Side-chain substitutions in a minibinder against a DUF2158 domain-containing protein

The target is a DUF2158 domain-containing protein from Paracoccaceae.

Target sequence: MAQIVGKDLVMRRHGMTVHLRYDVDGTVEVKAPLLDGVGRWVLVGDSLCMTLTEGPRRGETCHVFEDIGGGGYKNSEGQILRQR

Starting binder sequence: MSEIMREVLEIIYLMFKMAKKLDPKYRKKLLDAASEYMMMLLFYPKKFEKEENQKKALKILKKIYKKYKKKVN

This is the structural model for those sequences.
């Protein structure tokens, strides 16, 4: 299981830089040009599932992360995130 | 980025901008919808890989925007 908890992760999507951090206290932070979000995450099996506290509950996002070396991680959607 | 995806991003942007002008009782619903689609766009690229799904998202977002635009004073 990838150990991404406590790390500042960065990816690019449609020309946007997206920052993601799953904290040990169960909070999650997402920062993107149109969206600054804070929420909660839980581990369900191998999946880290987050829900923003100010968003719709249907917006739960569940990803499994694979350590691909060099400070990089690949999520179950095939997105590449790198630790800053 | 495809033209349809650019339109999706533009309508999401307009939804966030319009929320500032809405009566507070509608503002949360519009922001929740815009945020939901932004989260899907950012974190579920496979859903938007096909043009058909991009078109469906755009149609839904336009309908939502039009609904709440009527409520801007």
């Amino acid at each position: 299981m990838a150990q991404i908890v406590g790390k500042d992760l960065v990816m690019r999507r449609h020309g946007m830089t997206v920052h993601l951090r799953y904290d040990v206290d169960g909070t999650v932070e997402v920062k993107a040009p149109l969206l600054d979000g804070v929420g909660r995450w839980v581990l369900v099996g191998d999946s880290l599932c987050m829900t923003l506290t100010e968003g719709p509950r249907r917006g739960e996002t569940c990803h499994v992360f694979e350590d691909i070396g060099g400070g990089g991680y690949k999520n179950s959607e095939g997105q590449i995130l790198r630790q800053r | 980025m495809s033209e349809i995806m650019r339109e999706v991003l533009e309508i999401i942007y307009l939804m966030f901008k319009m929320a500032k002008k809405l009566d507070p009782k509608y503002r949360k619903k519009l922001l929740d919808a815009a945020s939901e689609y932004m989260m899907m766009l950012l974190f579920y690229p496979k859903k938007f890989e096909k043009e058909e799904n991009q078109k469906k998202a755009l149609k839904i977002l336009k309908k939502i925007y039009k609904k709440y635009k009527k409520k801007v004073n």

All structures and outcomes described here are computed predictions rather than measurements, and real binding may differ.

The first mutant, F43->Y, ranks far below the starting binder, which serves as the initial reference. F43, on binder helix 2, lies against target M11, V18, V30, M50, T61 and H63, and its backbone hydrogen-bonds to H63. With tyrosine the binder cannot be placed reliably, suggesting that this largely nonpolar pocket does not accommodate an added hydroxyl.

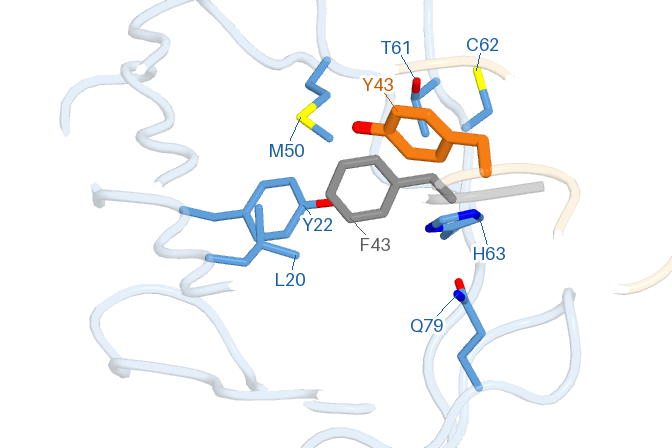
F43->Y overlaid on the reference pose near target M50, T61 and H63, with the old side chain gray, the new one orange and target residues blue. Here and below, any dashes link polar atoms that lie close in one sampled model; some don't hold up in repeat predictions, and the text doesn't count them.

F43->I is also predicted to be very harmful, leaving the binding mode uncertain. Isoleucine is nonpolar but shorter and branched near the backbone, so the pocket seems to need the shape of the phenyl ring as well as its hydrophobicity.

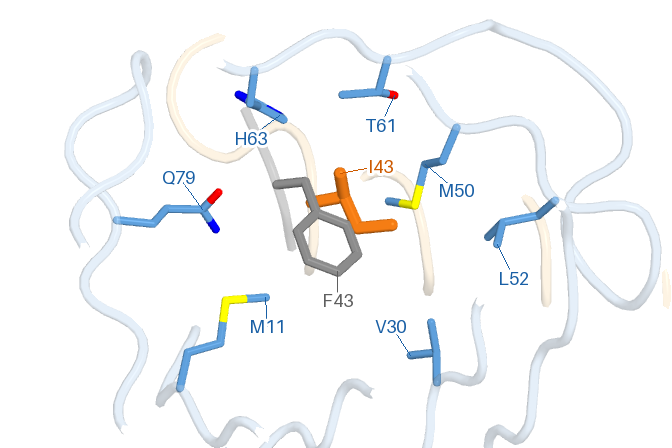
F43->I among target M11, V30, M50 and H63.

With Y44->N, in the adjoining binder loop, the modelled interaction gets much weaker. The tyrosine contacts target T61 and E77 and hydrogen-bonds to the backbone of target C62, whereas the mutant finds no dependable placement. The lost contacts need not be the cause, since asparagine may also favor a different loop conformation.

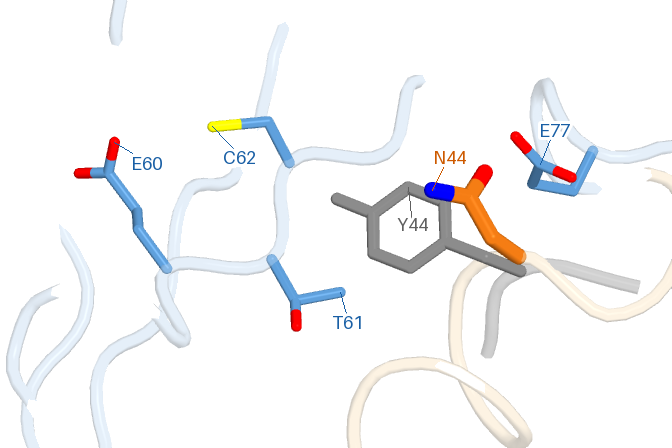
Y44->N overlaid on the reference pose beside target T61, C62 and E77.

The helix 2 pair S35->Q/L42->Y ranks higher and becomes the reference. Binder S35 only grazes target L35, while glutamine reaches both L35 and P56. Binder Y42 retains the leucine's contacts with target R13, V18 and Q79, adds M16, A32 and L35, and hydrogen-bonds to the backbone of target P33. Both larger side chains plausibly fill unused space, although their contributions cannot be separated.

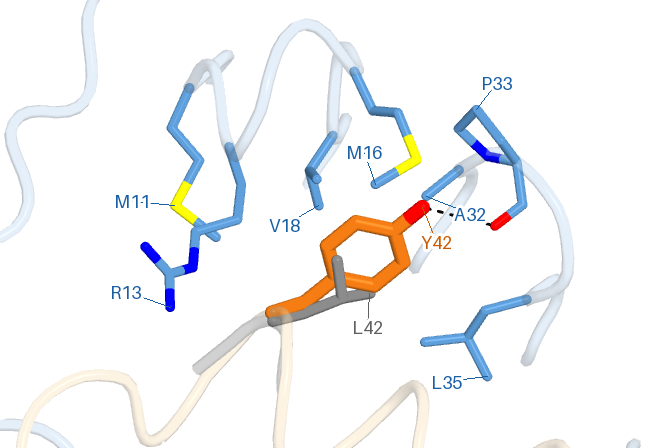
L42->Y with target R13, M16, V18, A32, P33 and L35.

F16->L/E49->R is predicted to be harmful. On binder helix 1, leucine still meets target L34, as the phenylalanine does. On helix 3, arginine gives up the glutamate's salt bridge to target R13 and hydrogen bond to target H14. A positive charge near R13 may be unfavorable, but either substitution could be responsible.

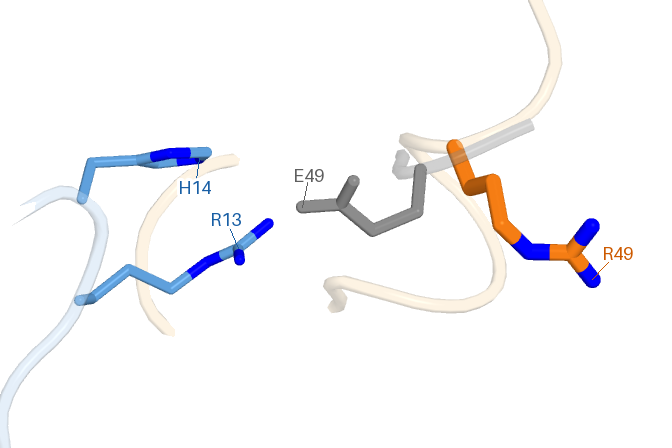
E49->R near target R13 and H14.

Shortening a helix 2 side chain by E36->D makes the modelled interaction much weaker. The glutamate only brushes target R57, yet the mutant has no well-defined docking position. The contacts do not explain this, though aspartate's lower helix propensity may contribute.

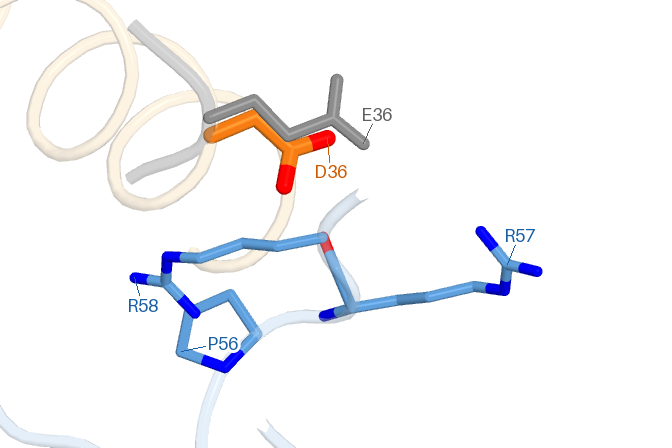
E36->D overlaid on the reference pose near target P56, R57 and R58.

L41->F, also on helix 2, is predicted to be helpful and is carried forward. The backbone hydrogen bond to target R13 persists, and packing extends from target H14 alone to R13 and M16 as well. The broader ring appears to cover this patch better, even though binder L9 loses target M16 and binder K46 loses a hydrogen bond to target S76.

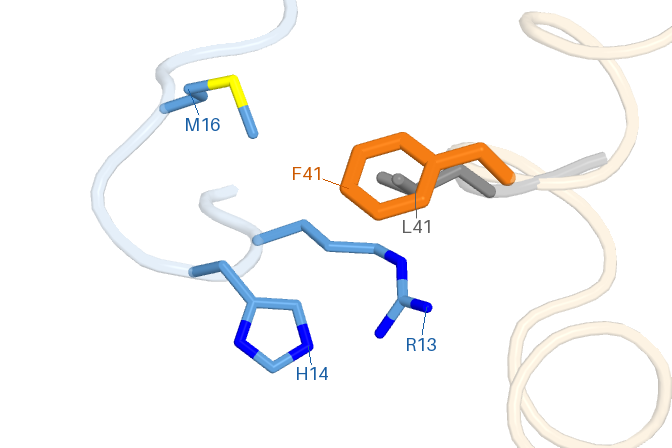
L41->F against target R13, H14 and M16.

M40->D leaves the ranking essentially unchanged and is not retained. Neither side chain at this helix 2 position makes a lasting contact with the target, which probably explains why a new charge is tolerated.

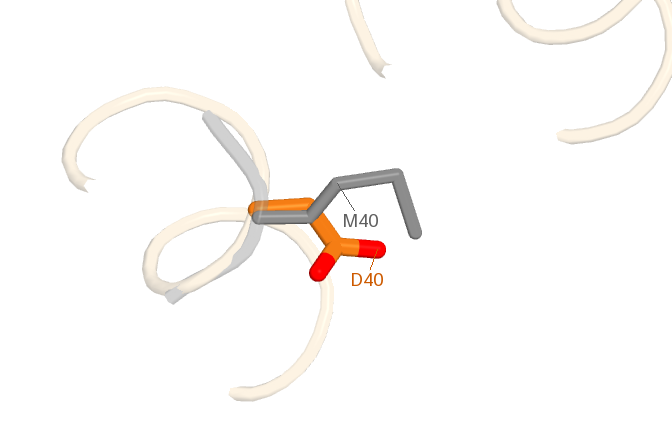
M40->D, with no target residue near enough to be shown.

With Y44->Q the modelled interaction gets stronger, giving a new reference. Glutamine only skims target E60, T61 and E77, and the hydrogen bond to target C62 disappears, so added contacts do not account for the gain. The aromatic ring is evidently dispensable, and the contrast with asparagine may reflect how each amide suits the binder loop.

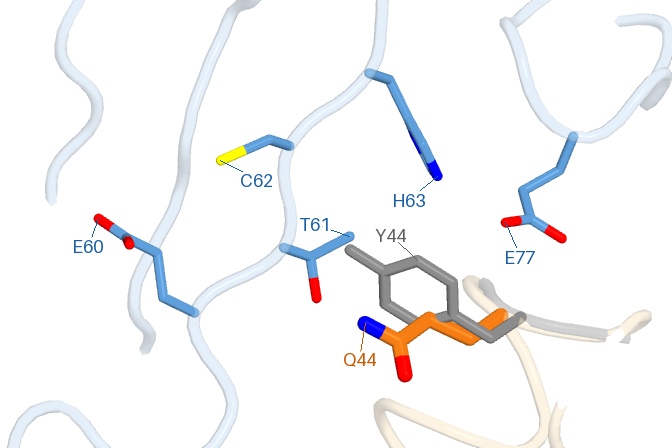
Y44->Q beside target E60, T61, C62 and E77.

On helix 3, K46->R is predicted to be harmless but no better, so lysine stays. Both residues rest against target E77 and hydrogen-bond to it through their own backbone. Arginine adds a bond to the E77 backbone, which may do little more than replace one to water.

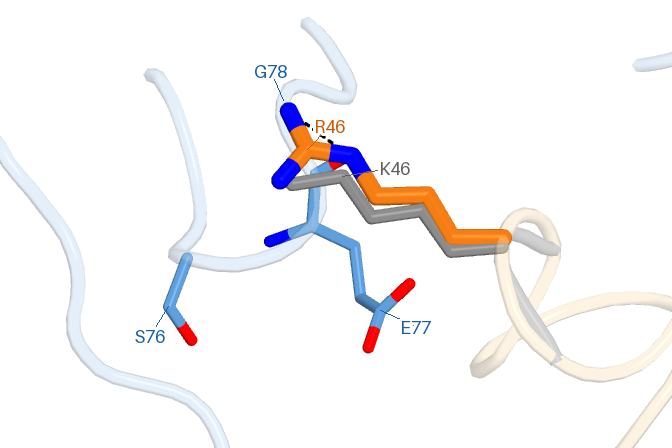
K46->R near target S76, E77 and G78.

The double mutant F48->M/E49->Q ranks far lower. In the reference, these helix 3 residues both face target R13, F48 touching it lightly and E49 forming a salt bridge. The mutant docks differently, with binder M48 on target L34 and binder Q49 lacking a stable partner. Neither substitution can be blamed individually.

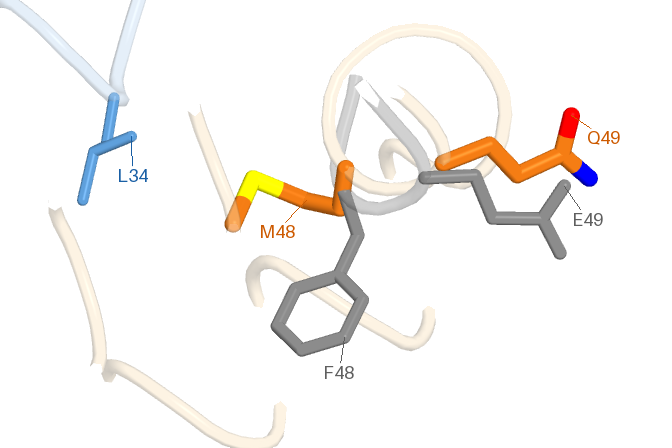
F48->M/E49->Q and target L34, with the reference binder overlaid on the mutant pose.

F43->N is predicted to be strongly harmful. The binder adopts another orientation, in which asparagine lies against target P56 and hydrogen-bonds to its backbone instead of occupying the phenylalanine's pocket. A small polar amide is presumably a poor match for the methionines and valines there.

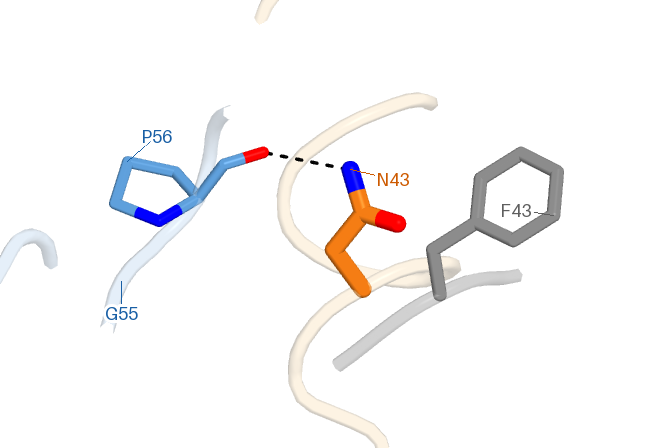
F43->N near target G55 and P56, with the reference binder overlaid on the mutant pose.

M39->Y, on helix 2, ranks about level with the reference and is not adopted. Tyrosine keeps the methionine's contacts with target L35, M50 and L52, adds P56 and R58, and hydrogen-bonds to target T61. However, binder Y13, M38 and Y42 lose contact with target L34, L35 and R13, respectively, so gains and losses may cancel.

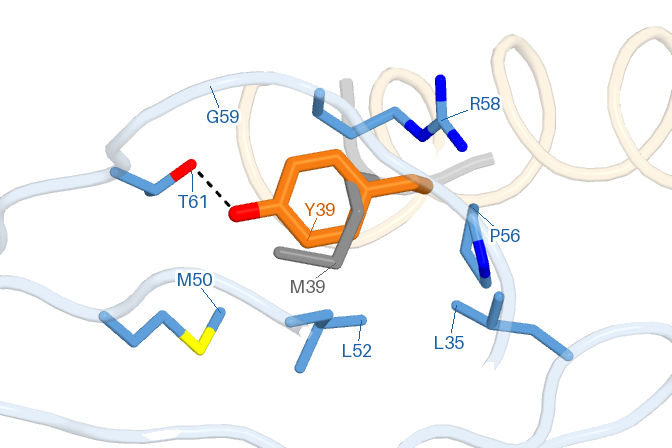
M39->Y among target L35, M50, L52, P56, R58 and T61.

The modelled interaction gets far weaker with F43->P, and no reliable complex emerges. Proline lacks the reach of phenylalanine and restricts the backbone, so it probably both empties the pocket and disturbs the hydrogen bond to target H63.

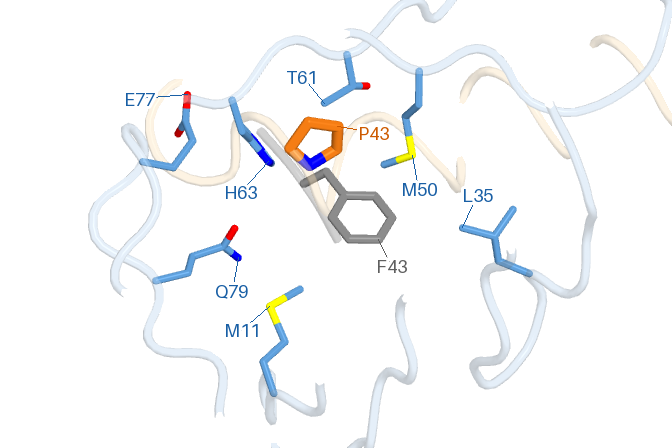
F43->P overlaid on the reference pose near target M11, M50 and H63.

F16->E, on helix 1, ranks far higher and becomes the reference. Where phenylalanine contacts only target L34, glutamate lies along P33 and L34 and hydrogen-bonds to the L34 backbone. A carboxylate can accept a bond from a backbone amide, which may anchor this target loop. Other contacts shift too: binder M15 and L31 replace Y13 on target L34, and binder L9 replaces M1 and M5 on target H14.

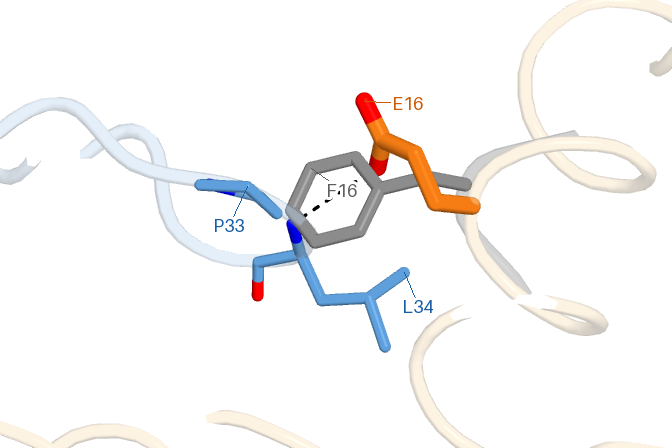
F16->E at target P33 and L34, with the previous binder overlaid on the mutant pose.

F48->D is predicted to be very harmful. The phenylalanine makes only marginal contact with target R13, too little to explain why the mutant cannot be positioned with confidence. The ring may instead support the binder's own fold around helix 3, a role that a small charged residue would fill poorly.

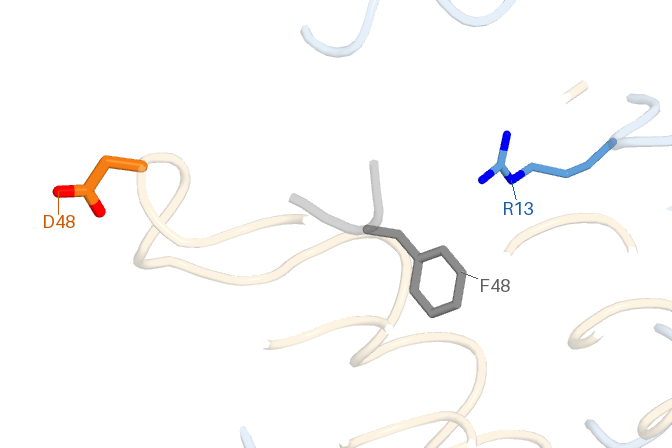
F48->D overlaid on the reference pose near target R13.

With D32->V, on helix 2, the modelled interaction is about as strong as before, and the reference stands. Either side chain rests on target G55, suggesting that this contact needs no charge. Contacts with target P56 and R58 and the salt bridge from binder E49 to target R13 are lost at no evident cost.

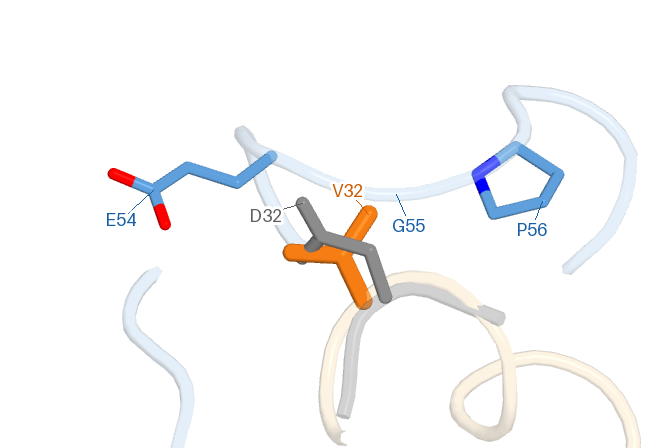
D32->V beside target E54, G55 and P56.

Q44->R is predicted to be neutral and is not kept. Like glutamine, arginine hardly engages target E77, consistent with a loop position that accepts long, flexible polar residues. The salt bridge from binder E49 again disappears without a clear penalty.

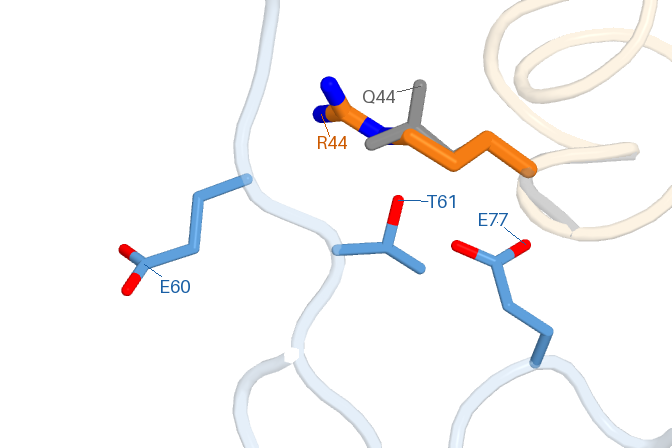
Q44->R near target E60, T61 and E77.

The best design overall carries F16->E/S35->Q/L41->F/L42->Y/Y44->Q. It ranks far higher than the starting binder, and its interface is predicted with confidence.

Final binder sequence: MSEIMREVLEIIYLMEKMAKKLDPKYRKKLLDAAQEYMMMFYFQPKKFEKEENQKKALKILKKIYKKYKKKVN

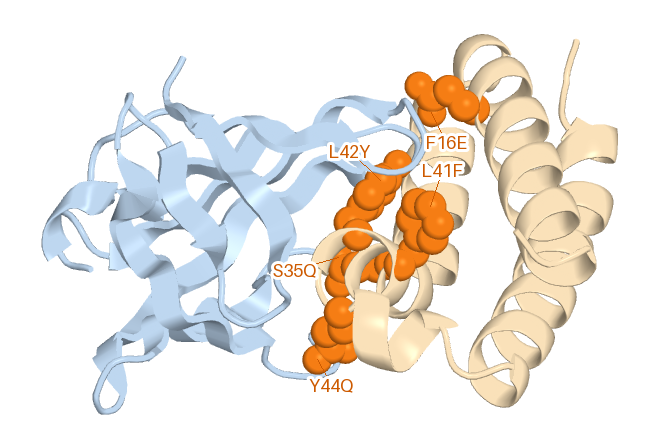
The final complex, with the target pale blue, the binder pale orange and the substituted side chains as orange spheres.

The predictions favor an interface carried by hydrophobic and aromatic residues on binder helix 2. At its center, F43 fills the pocket of target M11, V18, V30, M50 and H63, where tyrosine, isoleucine, asparagine and proline all rank far lower. Phenylalanine at binder position 41 covers target R13, H14 and M16, while binder M38 and M39 meet the nonpolar patch around target L35. Binder Y42 and Q35 are favored as a pair, extending the interface toward target P33 and P56. On helix 1, glutamate at position 16 is strongly preferred, probably because it bonds to the backbone of target L34.

At the margins, the predictions favor glutamine or arginine over asparagine at binder position 44, and they argue against aspartate at 36 or 48, although these sites make few contacts. Keeping binder E49 is prudent, since both double mutants that replace it rank lower, but its salt bridge does not appear essential. Binder positions 32, 39, 40 and 46 tolerate the substitutions tried, and extra contacts at 39 and 46 bring no predicted gain.